The binder covers a patch of a viral KTSC domain-containing protein where β-strands and neighboring loops present arginines, tryptophans and a few acidic side chains. The binder is a nanobody, and it reaches this surface mainly through CDR3, the third of its binding loops. Every structure and outcome described here is computed rather than measured.

Target sequence: MNKQEILNEFRKKQYFAFSFQKADGSVRYALGTNDNEYISKYWNPSKEGGYEEPEDVVRYFDVDANAWRSFRVDRFISMEPY

Starting binder sequence: EVQLVESGGGLVQAGDSLRLSCTASGRTSNIQQMAWFRQAPGKEREFVSVIIKLDGSTDYADSVRGRFSISADSAKNTVYLQMNSLKPEDTAVYYCAVSYVYYGDDAYRKELYDHWGQGTQVTVSS

This is the structural model for those sequences.
């Protein structure tokens, strides 16, 4: 899947499960959220400095880590049941 | 908002050591990565070292591995860069940077950092 297809899948639900391969070859099963009320309780993400986000990464708010994380587009595996 | 202030730069001789500090102030609880970059005259800003908030893990550019050490004092929102066995090629402006996102293996990429300090000059004479 390309980046836009992944983002479209993530936007279908407020909470979304997926899997991706880490650089060491292991698989991370992640739970992300788009829920602004949930995310706002921890902090509002901010992007400053004028740099554009690279096309080869996707950022998401990771519910288990309670933090923004990222993964490489080319290491995305699949959406998972949730 | 976050502000970053570097200190500890100066003029030293090859073989000397120097310790840089970077103190973050403001909304620091959201910081996931703190890093050092450097820029020599006529060159692009390059990655030096990073420390990760989540687990305290560290990484280094190959050119400084074994000579430089990054550490943090989370109570003071401060990160340090201990630079040992300095060489003339280490001469650069050193910048502190922070990201609100954990990027893992991509932490070396300068375009992924959200805030930058003003920089501190390190000059190593032969």
């Amino acid at each position: 899947m390309n980046k836009q297809e992944i983002l479209n899948e993530f936007r279908k639900k407020q909470y979304f499960a997926f899997s991706f391969q880490k650089a060491d070859g292991s698989v991370r099963y992640a739970l992300g959220t788009n829920d602004n009320e949930y995310i706002s309780k921890y902090w509002n993400p901010s992007k400053e400095g004028g740099y554009e986000e690279p096309e080869d990464v996707v950022r998401y708010f990771d519910v288990d880590a309670n933090a923004w994380r990222s993964f490489r587009v080319d290491r995305f595996i699949s959406m998972e049941p949730y | 908002e976050v502000q970053l202030v570097e200190s500890g730069g100066g003029l030293v001789q090859a073989g000397d050591s120097l310790r840089l500090s970077c103190t973050a102030s403001g909304r620091t609880s959201n910081i996931q990565q703190m890093a050092w970059f450097r820029q020599a005259p006529g060159k692009e800003r390059e990655f030096v070292s990073v420390i990760i908030k989540l687990d305290g893990s560290t990484d280094y550019a190959d050119s400084v591995r074994g000579r430089f050490s990054i550490s943090a004092d989370s109570a003071k929102n401060t990160v340090y860069l201990q630079m040992n066995s300095l060489k003339p090629e280490d001469t650069a402006v050193y910048y502190c940077a922070v990201s609100y996102v954990y990027y893992g293996d991509d932490a070396y990429r300068k375009e992924l950092y959200d805030h930058w300090g003003q920089g501190t000059q390190v000059t190593v004479s032969s």

Numbering runs sequentially along each chain, without an antibody numbering scheme, and residues belong to the binder unless identified as the target's.

In the starting design, Y100 rests on target W43, and V101 lies against target R59, W68 and R69. Y102 pairs its backbone with that of target W68 and S70. Farther along CDR3, D106 forms a salt bridge with target R72, and R109 with target D56. Each mutant is made from the best design so far, called the current lead, and is compared with it.

## Mutant 1: Y103→L and E111→W

Here Y103→L and E111→W are examined together. Predicted binding is greatly diminished. In the current lead, Y103 hydrogen-bonds to target R59 and rests against target R59 and S70, while E111, also in CDR3, has no consistent partner. Leucine cannot supply that hydrogen bond, and tryptophan adds bulk. The mutant cannot be placed reliably on the target, however, and the loss cannot be assigned to either edit.

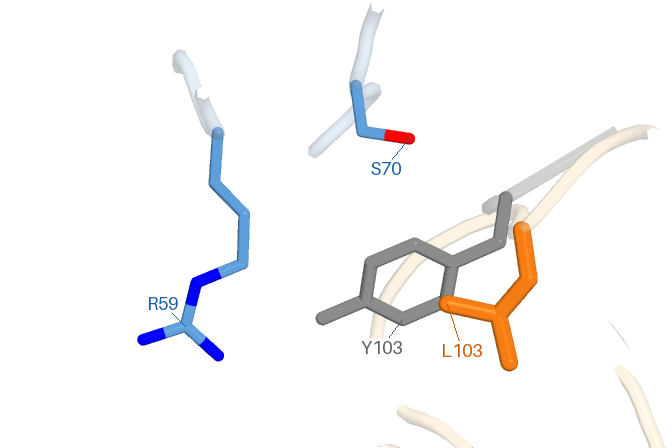
Y103→L is overlaid on the earlier design's pose, with the old side chain in gray, the new one in orange, and target R59 and S70 in blue. Dashes in these pictures mark polar contacts in a single prediction; the description keeps to bonds found in a majority of the models.

## Mutant 2: R109→M

Introducing R109→M sharply decreases predicted affinity. R109 pairs with target D56, although it also lies near the positive charge of target R72. Methionine keeps a long side chain but has no charge, and the modelled complex becomes uncertain. The salt bridge probably gives more than the nearby repulsion takes away.

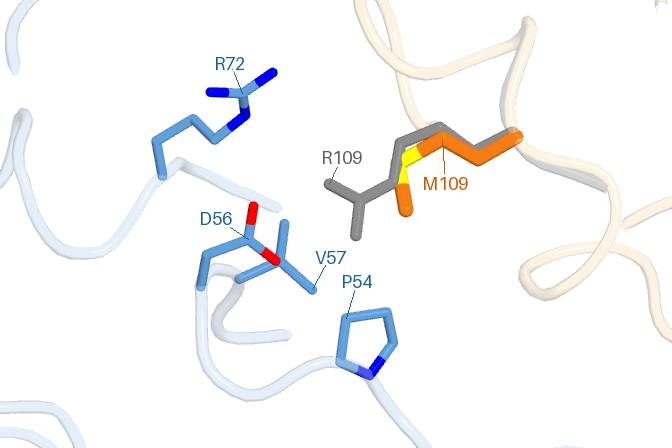
R109→M is overlaid on the earlier pose beside target P54, D56, V57 and R72.

## Mutant 3: R109→S

For predicted binding, R109→S is very harmful. Serine is polar, but it is short and neutral, so it cannot reproduce the salt bridge to target D56. Again no dependable binding position emerges, which suggests that polarity alone is insufficient here. The starting design remains the current lead.

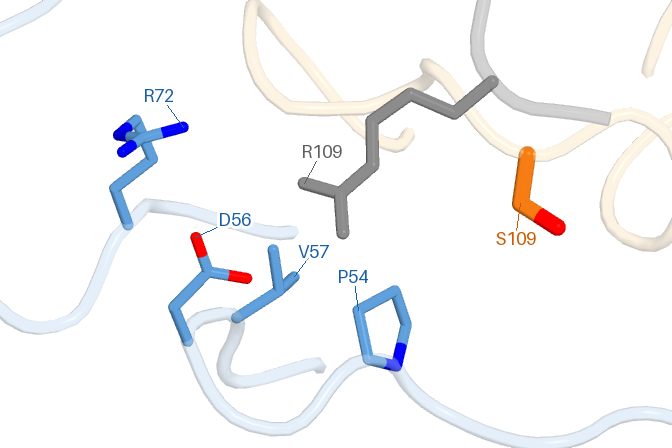
R109→S is shown with target P54, D56, V57 and R72.

## Mutant 4: G104→E

G104→E is predicted to be favorable for binding. The CDR3 glycine makes no lasting contact, whereas glutamate lies against target F20 and forms a salt bridge with target R69. Its methylene groups seem suited to the aromatic ring and its carboxylate to the arginine. Elsewhere, L54 in CDR2 meets target A65, and Y102 gives up a backbone hydrogen bond to target S70. This mutant becomes the current lead.

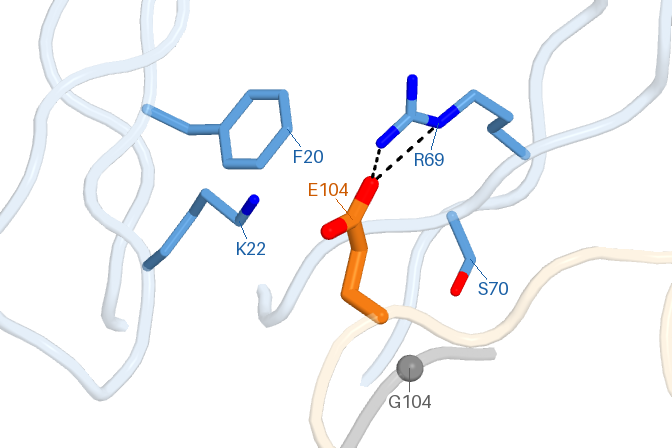
G104→E is shown with target F20, K22, R69 and S70.

## Mutant 5: Y103→N

Note that Y103→N is expected to strengthen the complex. In the current lead, the tyrosine hydrogen-bonds to target Y51 and R59 and leans on target S70. Asparagine instead hydrogen-bonds directly to that serine. V101 now touches target S70 too, and N30 in CDR1 engages target N44, although E104 leaves target F20. A smaller polar residue may let the loops settle more comfortably. The edit joins G104→E in the current lead.

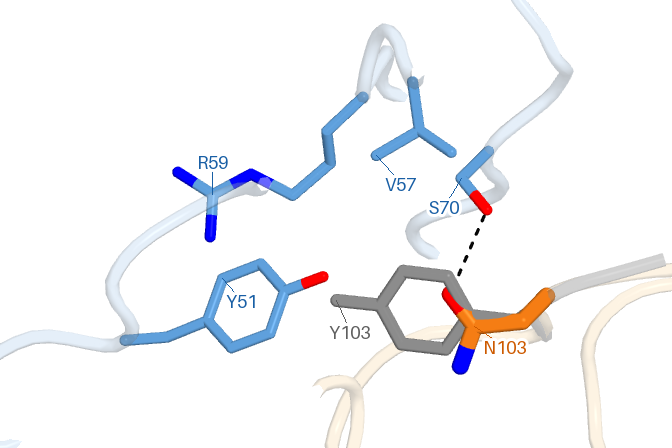
Y103→N is shown with target Y51, V57, R59 and S70.

## Mutant 6: R109→N

Here R109→N is examined, and modelled binding is much diminished. Asparagine finds no regular partner to replace the salt bridge with target D56. Target R72 also loses its packing against D106 and a hydrogen bond from Y108, so R109 may help hold this stretch of CDR3 in place. The edit is dropped.

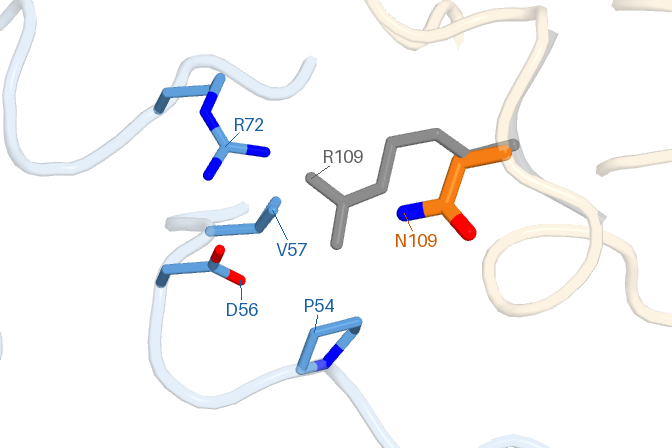
R109→N is shown with target P54, D56, V57 and R72.

## Mutant 7: E104→G and D106→G

Introducing E104→G and D106→G greatly decreases predicted affinity. E104 forms salt bridges with target R28 and R69, and D106 with target R72, but neither glycine maintains a contact. N30 also separates from target N44. Removing acidic groups from a basic surface probably costs attraction, and the glycines may loosen the loop. Neither edit is kept.

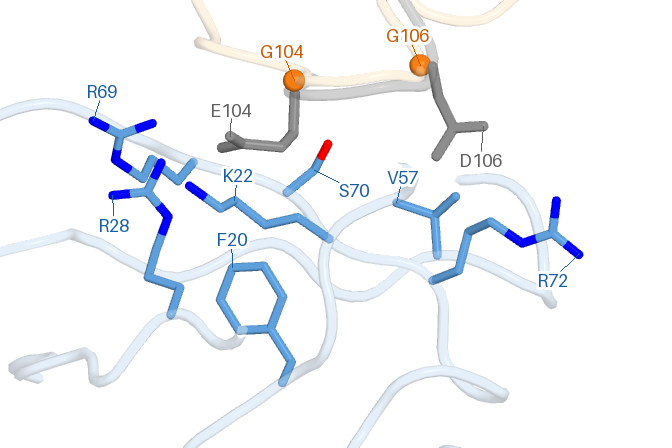
E104→G and D106→G are shown with target residues including F20, R28, R69 and R72.

## Mutant 8: D105→P and L112→I

For predicted binding, the combination of D105→P and L112→I is very harmful. D105 hydrogen-bonds to the backbone of target A23 and pairs with target R75, whereas proline only rests against target S70, F71 and R72. Position 112 trades packing on target Y51 and P54 for a backbone hydrogen bond to target R59, which also gains a salt bridge with D114. The new contacts apparently fail to repay those lost, though either edit could be responsible. Both are discarded.

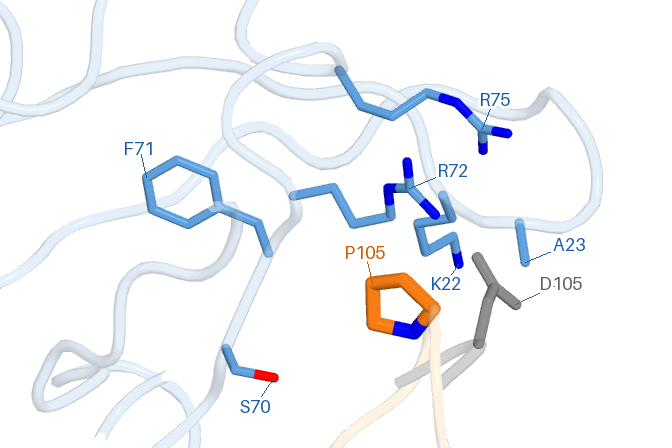
D105→P is shown with target K22, A23, S70, F71, R72 and R75.

## Mutant 9: E104→Q

E104→Q is predicted to be unfavorable for binding. Glutamine has nearly the shape of glutamate, so the comparison mainly tests charge. The salt bridges to target R28 and R69 give way to a hydrogen bond with the latter, and N30 loses target N44. The negative charge itself appears useful, and E104 stays.

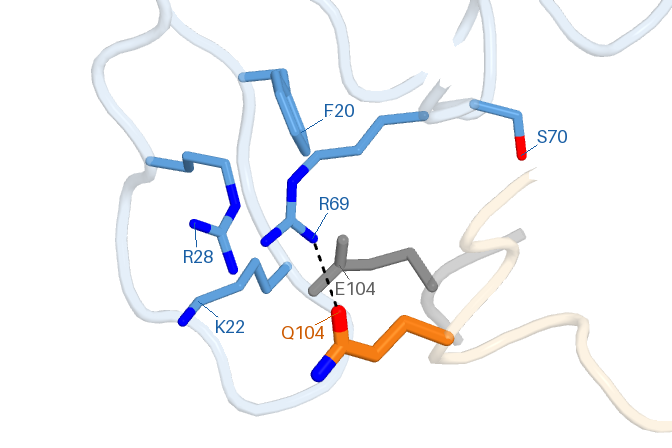
E104→Q is shown with target F20, K22, R28, R69 and S70.

## Mutant 10: Y102→D and R109→Y

Note that Y102→D and R109→Y together are expected to weaken the complex greatly. D102 keeps the backbone pairing with target W68, loses that with target S70, and gains a salt bridge to target R69. Y109 lies against target R72 but cannot form the salt bridge to target D56. Meanwhile D106 switches from target R72 to target R75, which D105 releases. The result fits the earlier losses at position 109, but this mutant alone cannot separate the edits. Neither is retained.

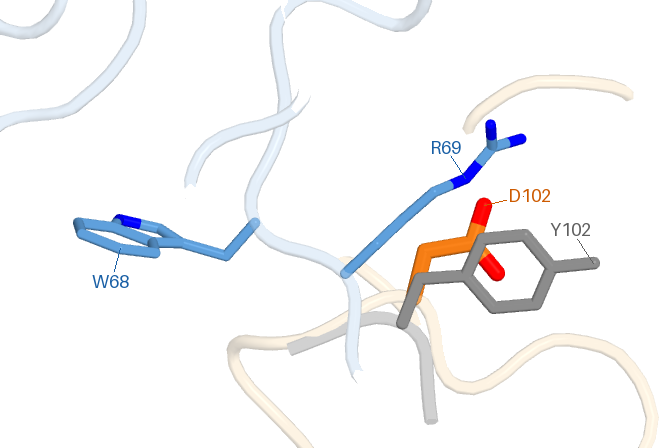
Y102→D is shown with target W68 and R69.

## Mutant 11: D106→E and D114→S

Here D106→E and D114→S are examined together. Predicted binding is greatly enhanced. D106 pairs with target R72 alone, while glutamate, longer by a methylene group, reaches both target R72 and R75. Near the end of CDR3, S114 gives up the contact that aspartate makes with target Y51.

In CDR1, R27 and N30 gain hydrogen bonds to the backbone of target N44 and Y42, respectively. E104 returns to target F20 and leaves target R28. The longer reach of E106 is a plausible explanation, but neither edit is tested alone. Both enter the current lead.

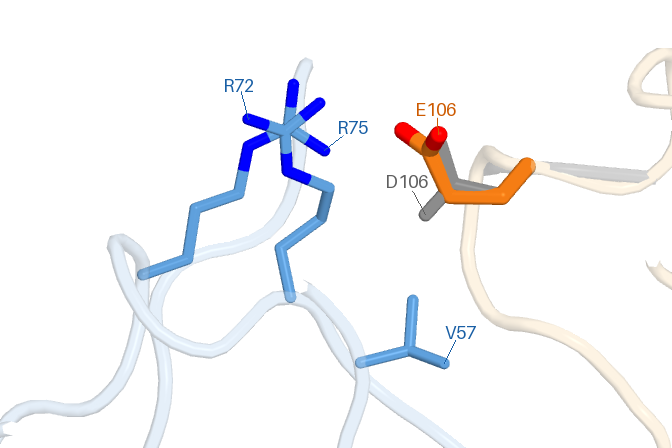
D106→E is shown with target V57, R72 and R75.

## Mutant 12: R109→Q

Introducing R109→Q steeply lowers predicted affinity. Glutamine is fairly long and can donate hydrogen bonds, yet it offers target D56 no positive charge, and the binder's placement becomes unreliable. Even the improved interface seems to depend on this salt bridge, and R109 stays.

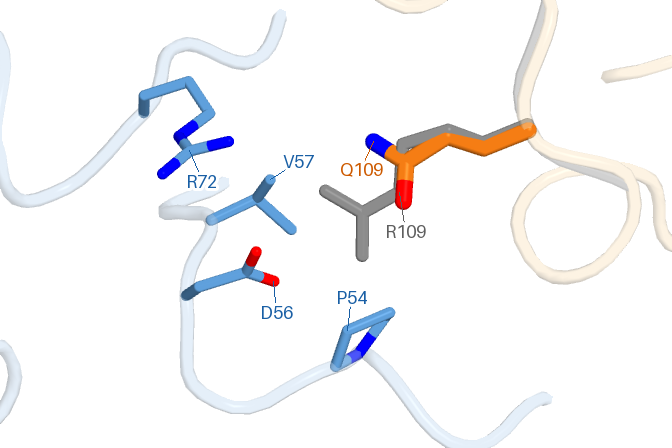
R109→Q is overlaid on the earlier pose beside target P54, D56, V57 and R72.

## Mutant 13: R27→H and V101→G

For modelled binding, R27→H with V101→G is very harmful. R27 lies along target W43 and S46 and hydrogen-bonds to the backbone of target N44, while histidine holds none of these. V101 fits against target R59, W68 and R69, while glycine only grazes the tryptophan. E106 also loses its salt bridge to target R72. Each edit removes packing, so both may contribute, and both are set aside.

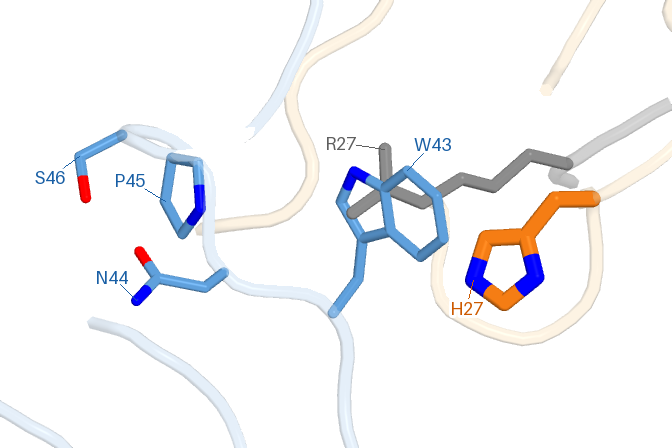
R27→H is shown with target W43, N44, P45 and S46.

## Mutant 14: N103→L

N103→L is predicted to be strongly unfavorable for binding. Leucine resembles asparagine in size, but the hydrogen bond to target S70 is replaced by a glancing contact. E104 no longer rests on target F20 and K22, and L54 leaves target A65. Since tyrosine and asparagine both make hydrogen bonds from here, the position probably calls for a polar group. N103 stays.

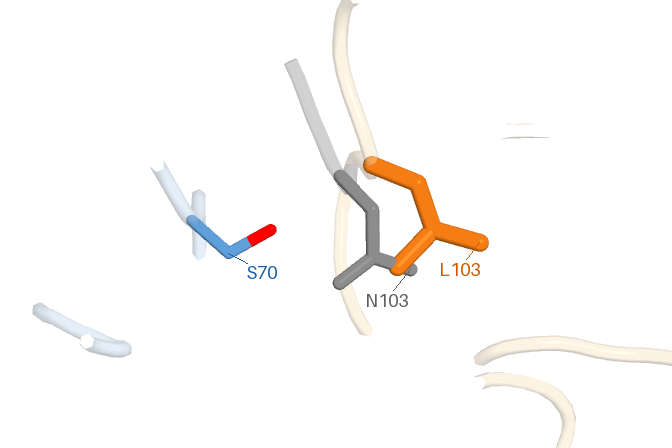
N103→L is shown with target S70.

## Mutant 15: D105→V

Note that D105→V is expected to weaken the complex severely. Valine's side chain can make neither the hydrogen bond to the backbone of target A23 nor the salt bridge to target R75. Losing these is the likely cause, although the modelled complex is too uncertain to show what valine does instead. The current lead is unchanged.

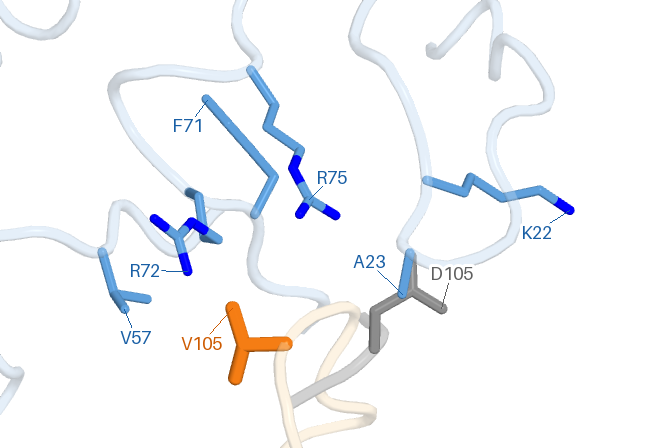
D105→V is shown with target residues including K22, A23, R72 and R75.

## Mutant 16: Y100→F and V101→P

Here Y100→F and V101→P are examined together, and predicted binding is greatly diminished. Phenylalanine still rests on target W43, and proline keeps valine's partners while also touching that tryptophan. These local contacts do not explain the result. Farther away, R27 loses target N44 and S46, and framework residue E1 loses its hydrogen bond to target S46, perhaps reflecting a shift of the binder. Neither edit is kept.

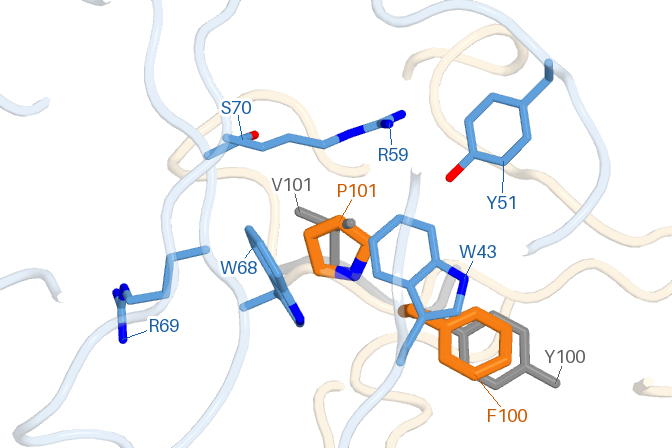
Y100→F and V101→P are shown with target W43, Y51, R59, W68, R69 and S70.

## Mutant 17: Y100→V and E111→W

Introducing Y100→V and E111→W greatly decreases predicted affinity. Valine stays on target W43. E111 only brushes target Y51 and P54, whereas tryptophan spreads across target Y51, E53, P54 and V57. However, R27 and N30 lose their hydrogen bonds to the backbone of target N44 and Y42. The added packing may come at the expense of CDR1, though the share of each edit is unknown. Both are dropped.

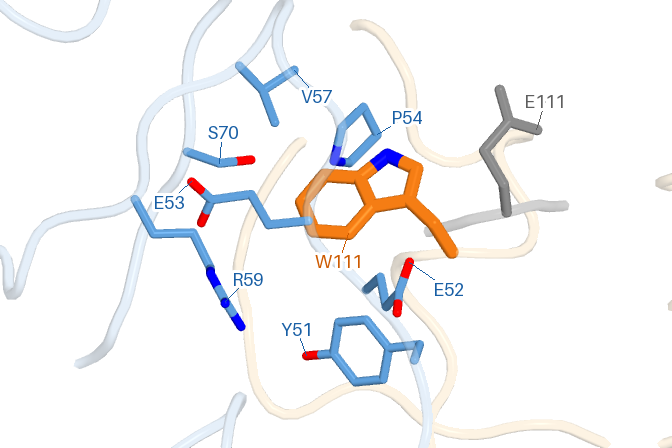
E111→W is shown with target residues including Y51, E53, P54 and V57.

## Mutant 18: Y102→D

For predicted binding, Y102→D is essentially inconsequential. Like tyrosine, aspartate pairs its backbone with target W68 and S70 and lies against target R69. E104 loses some contacts but gains a salt bridge to target R28. Position 102 seems to act mainly through its backbone. This points to R109→Y as the likelier cause of the loss in mutant 10, although that mutant comes from an earlier lead. The current lead keeps Y102.

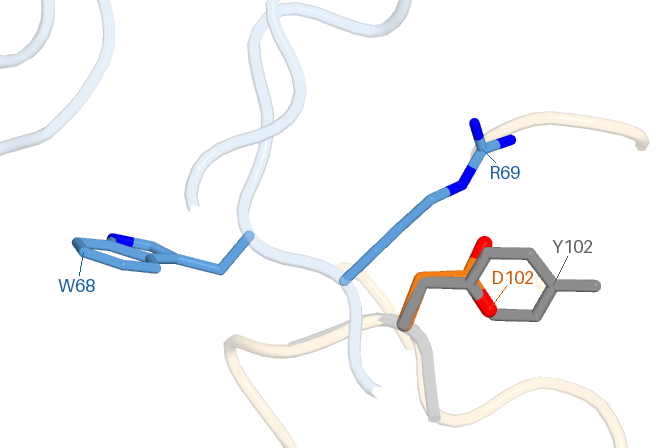
Y102→D is shown with target W68 and R69.

## The resulting design

The best design overall is mutant 11, which carries Y103→N, G104→E, D106→E and D114→S. Its predicted binding is far better than that of the starting design, and its interface is modelled with confidence.

Final binder sequence: EVQLVESGGGLVQAGDSLRLSCTASGRTSNIQQMAWFRQAPGKEREFVSVIIKLDGSTDYADSVRGRFSISADSAKNTVYLQMNSLKPEDTAVYYCAVSYVYNEDEAYRKELYSHWGQGTQVTVSS

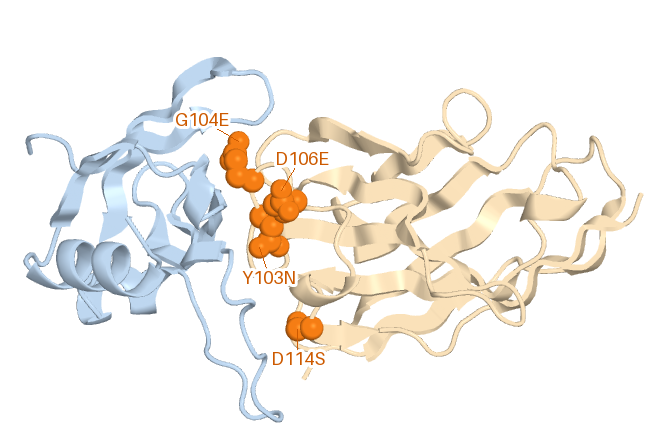
The whole final complex is shown with the target in pale blue, the binder in pale orange, and the side chains that differ from the start as orange spheres.

The predictions favor a CDR3 that pairs with the target's strand and complements the charges around it. Y102 supplies backbone pairing with target W68 and S70 and tolerates aspartate, while position 103 does best with a small polar side chain that bonds to target S70. An acidic run follows: E104 meets target K22 and R69, D105 meets target A23 and R75, and E106 spans target R72 and R75. Opposite target D56, arginine at 109 is strongly preferred to every neutral replacement tried.

The predictions also favor retaining Y100 on target W43, V101 against target R59, W68 and R69, and the hydrogen bonds from R27 and N30 to the backbone around target N44, although this evidence comes mostly from paired edits. They argue against hydrophobic aliphatic side chains at 103 and 105, against removing the charge at 104 or 109, and against adding packing at the cost of established polar contacts.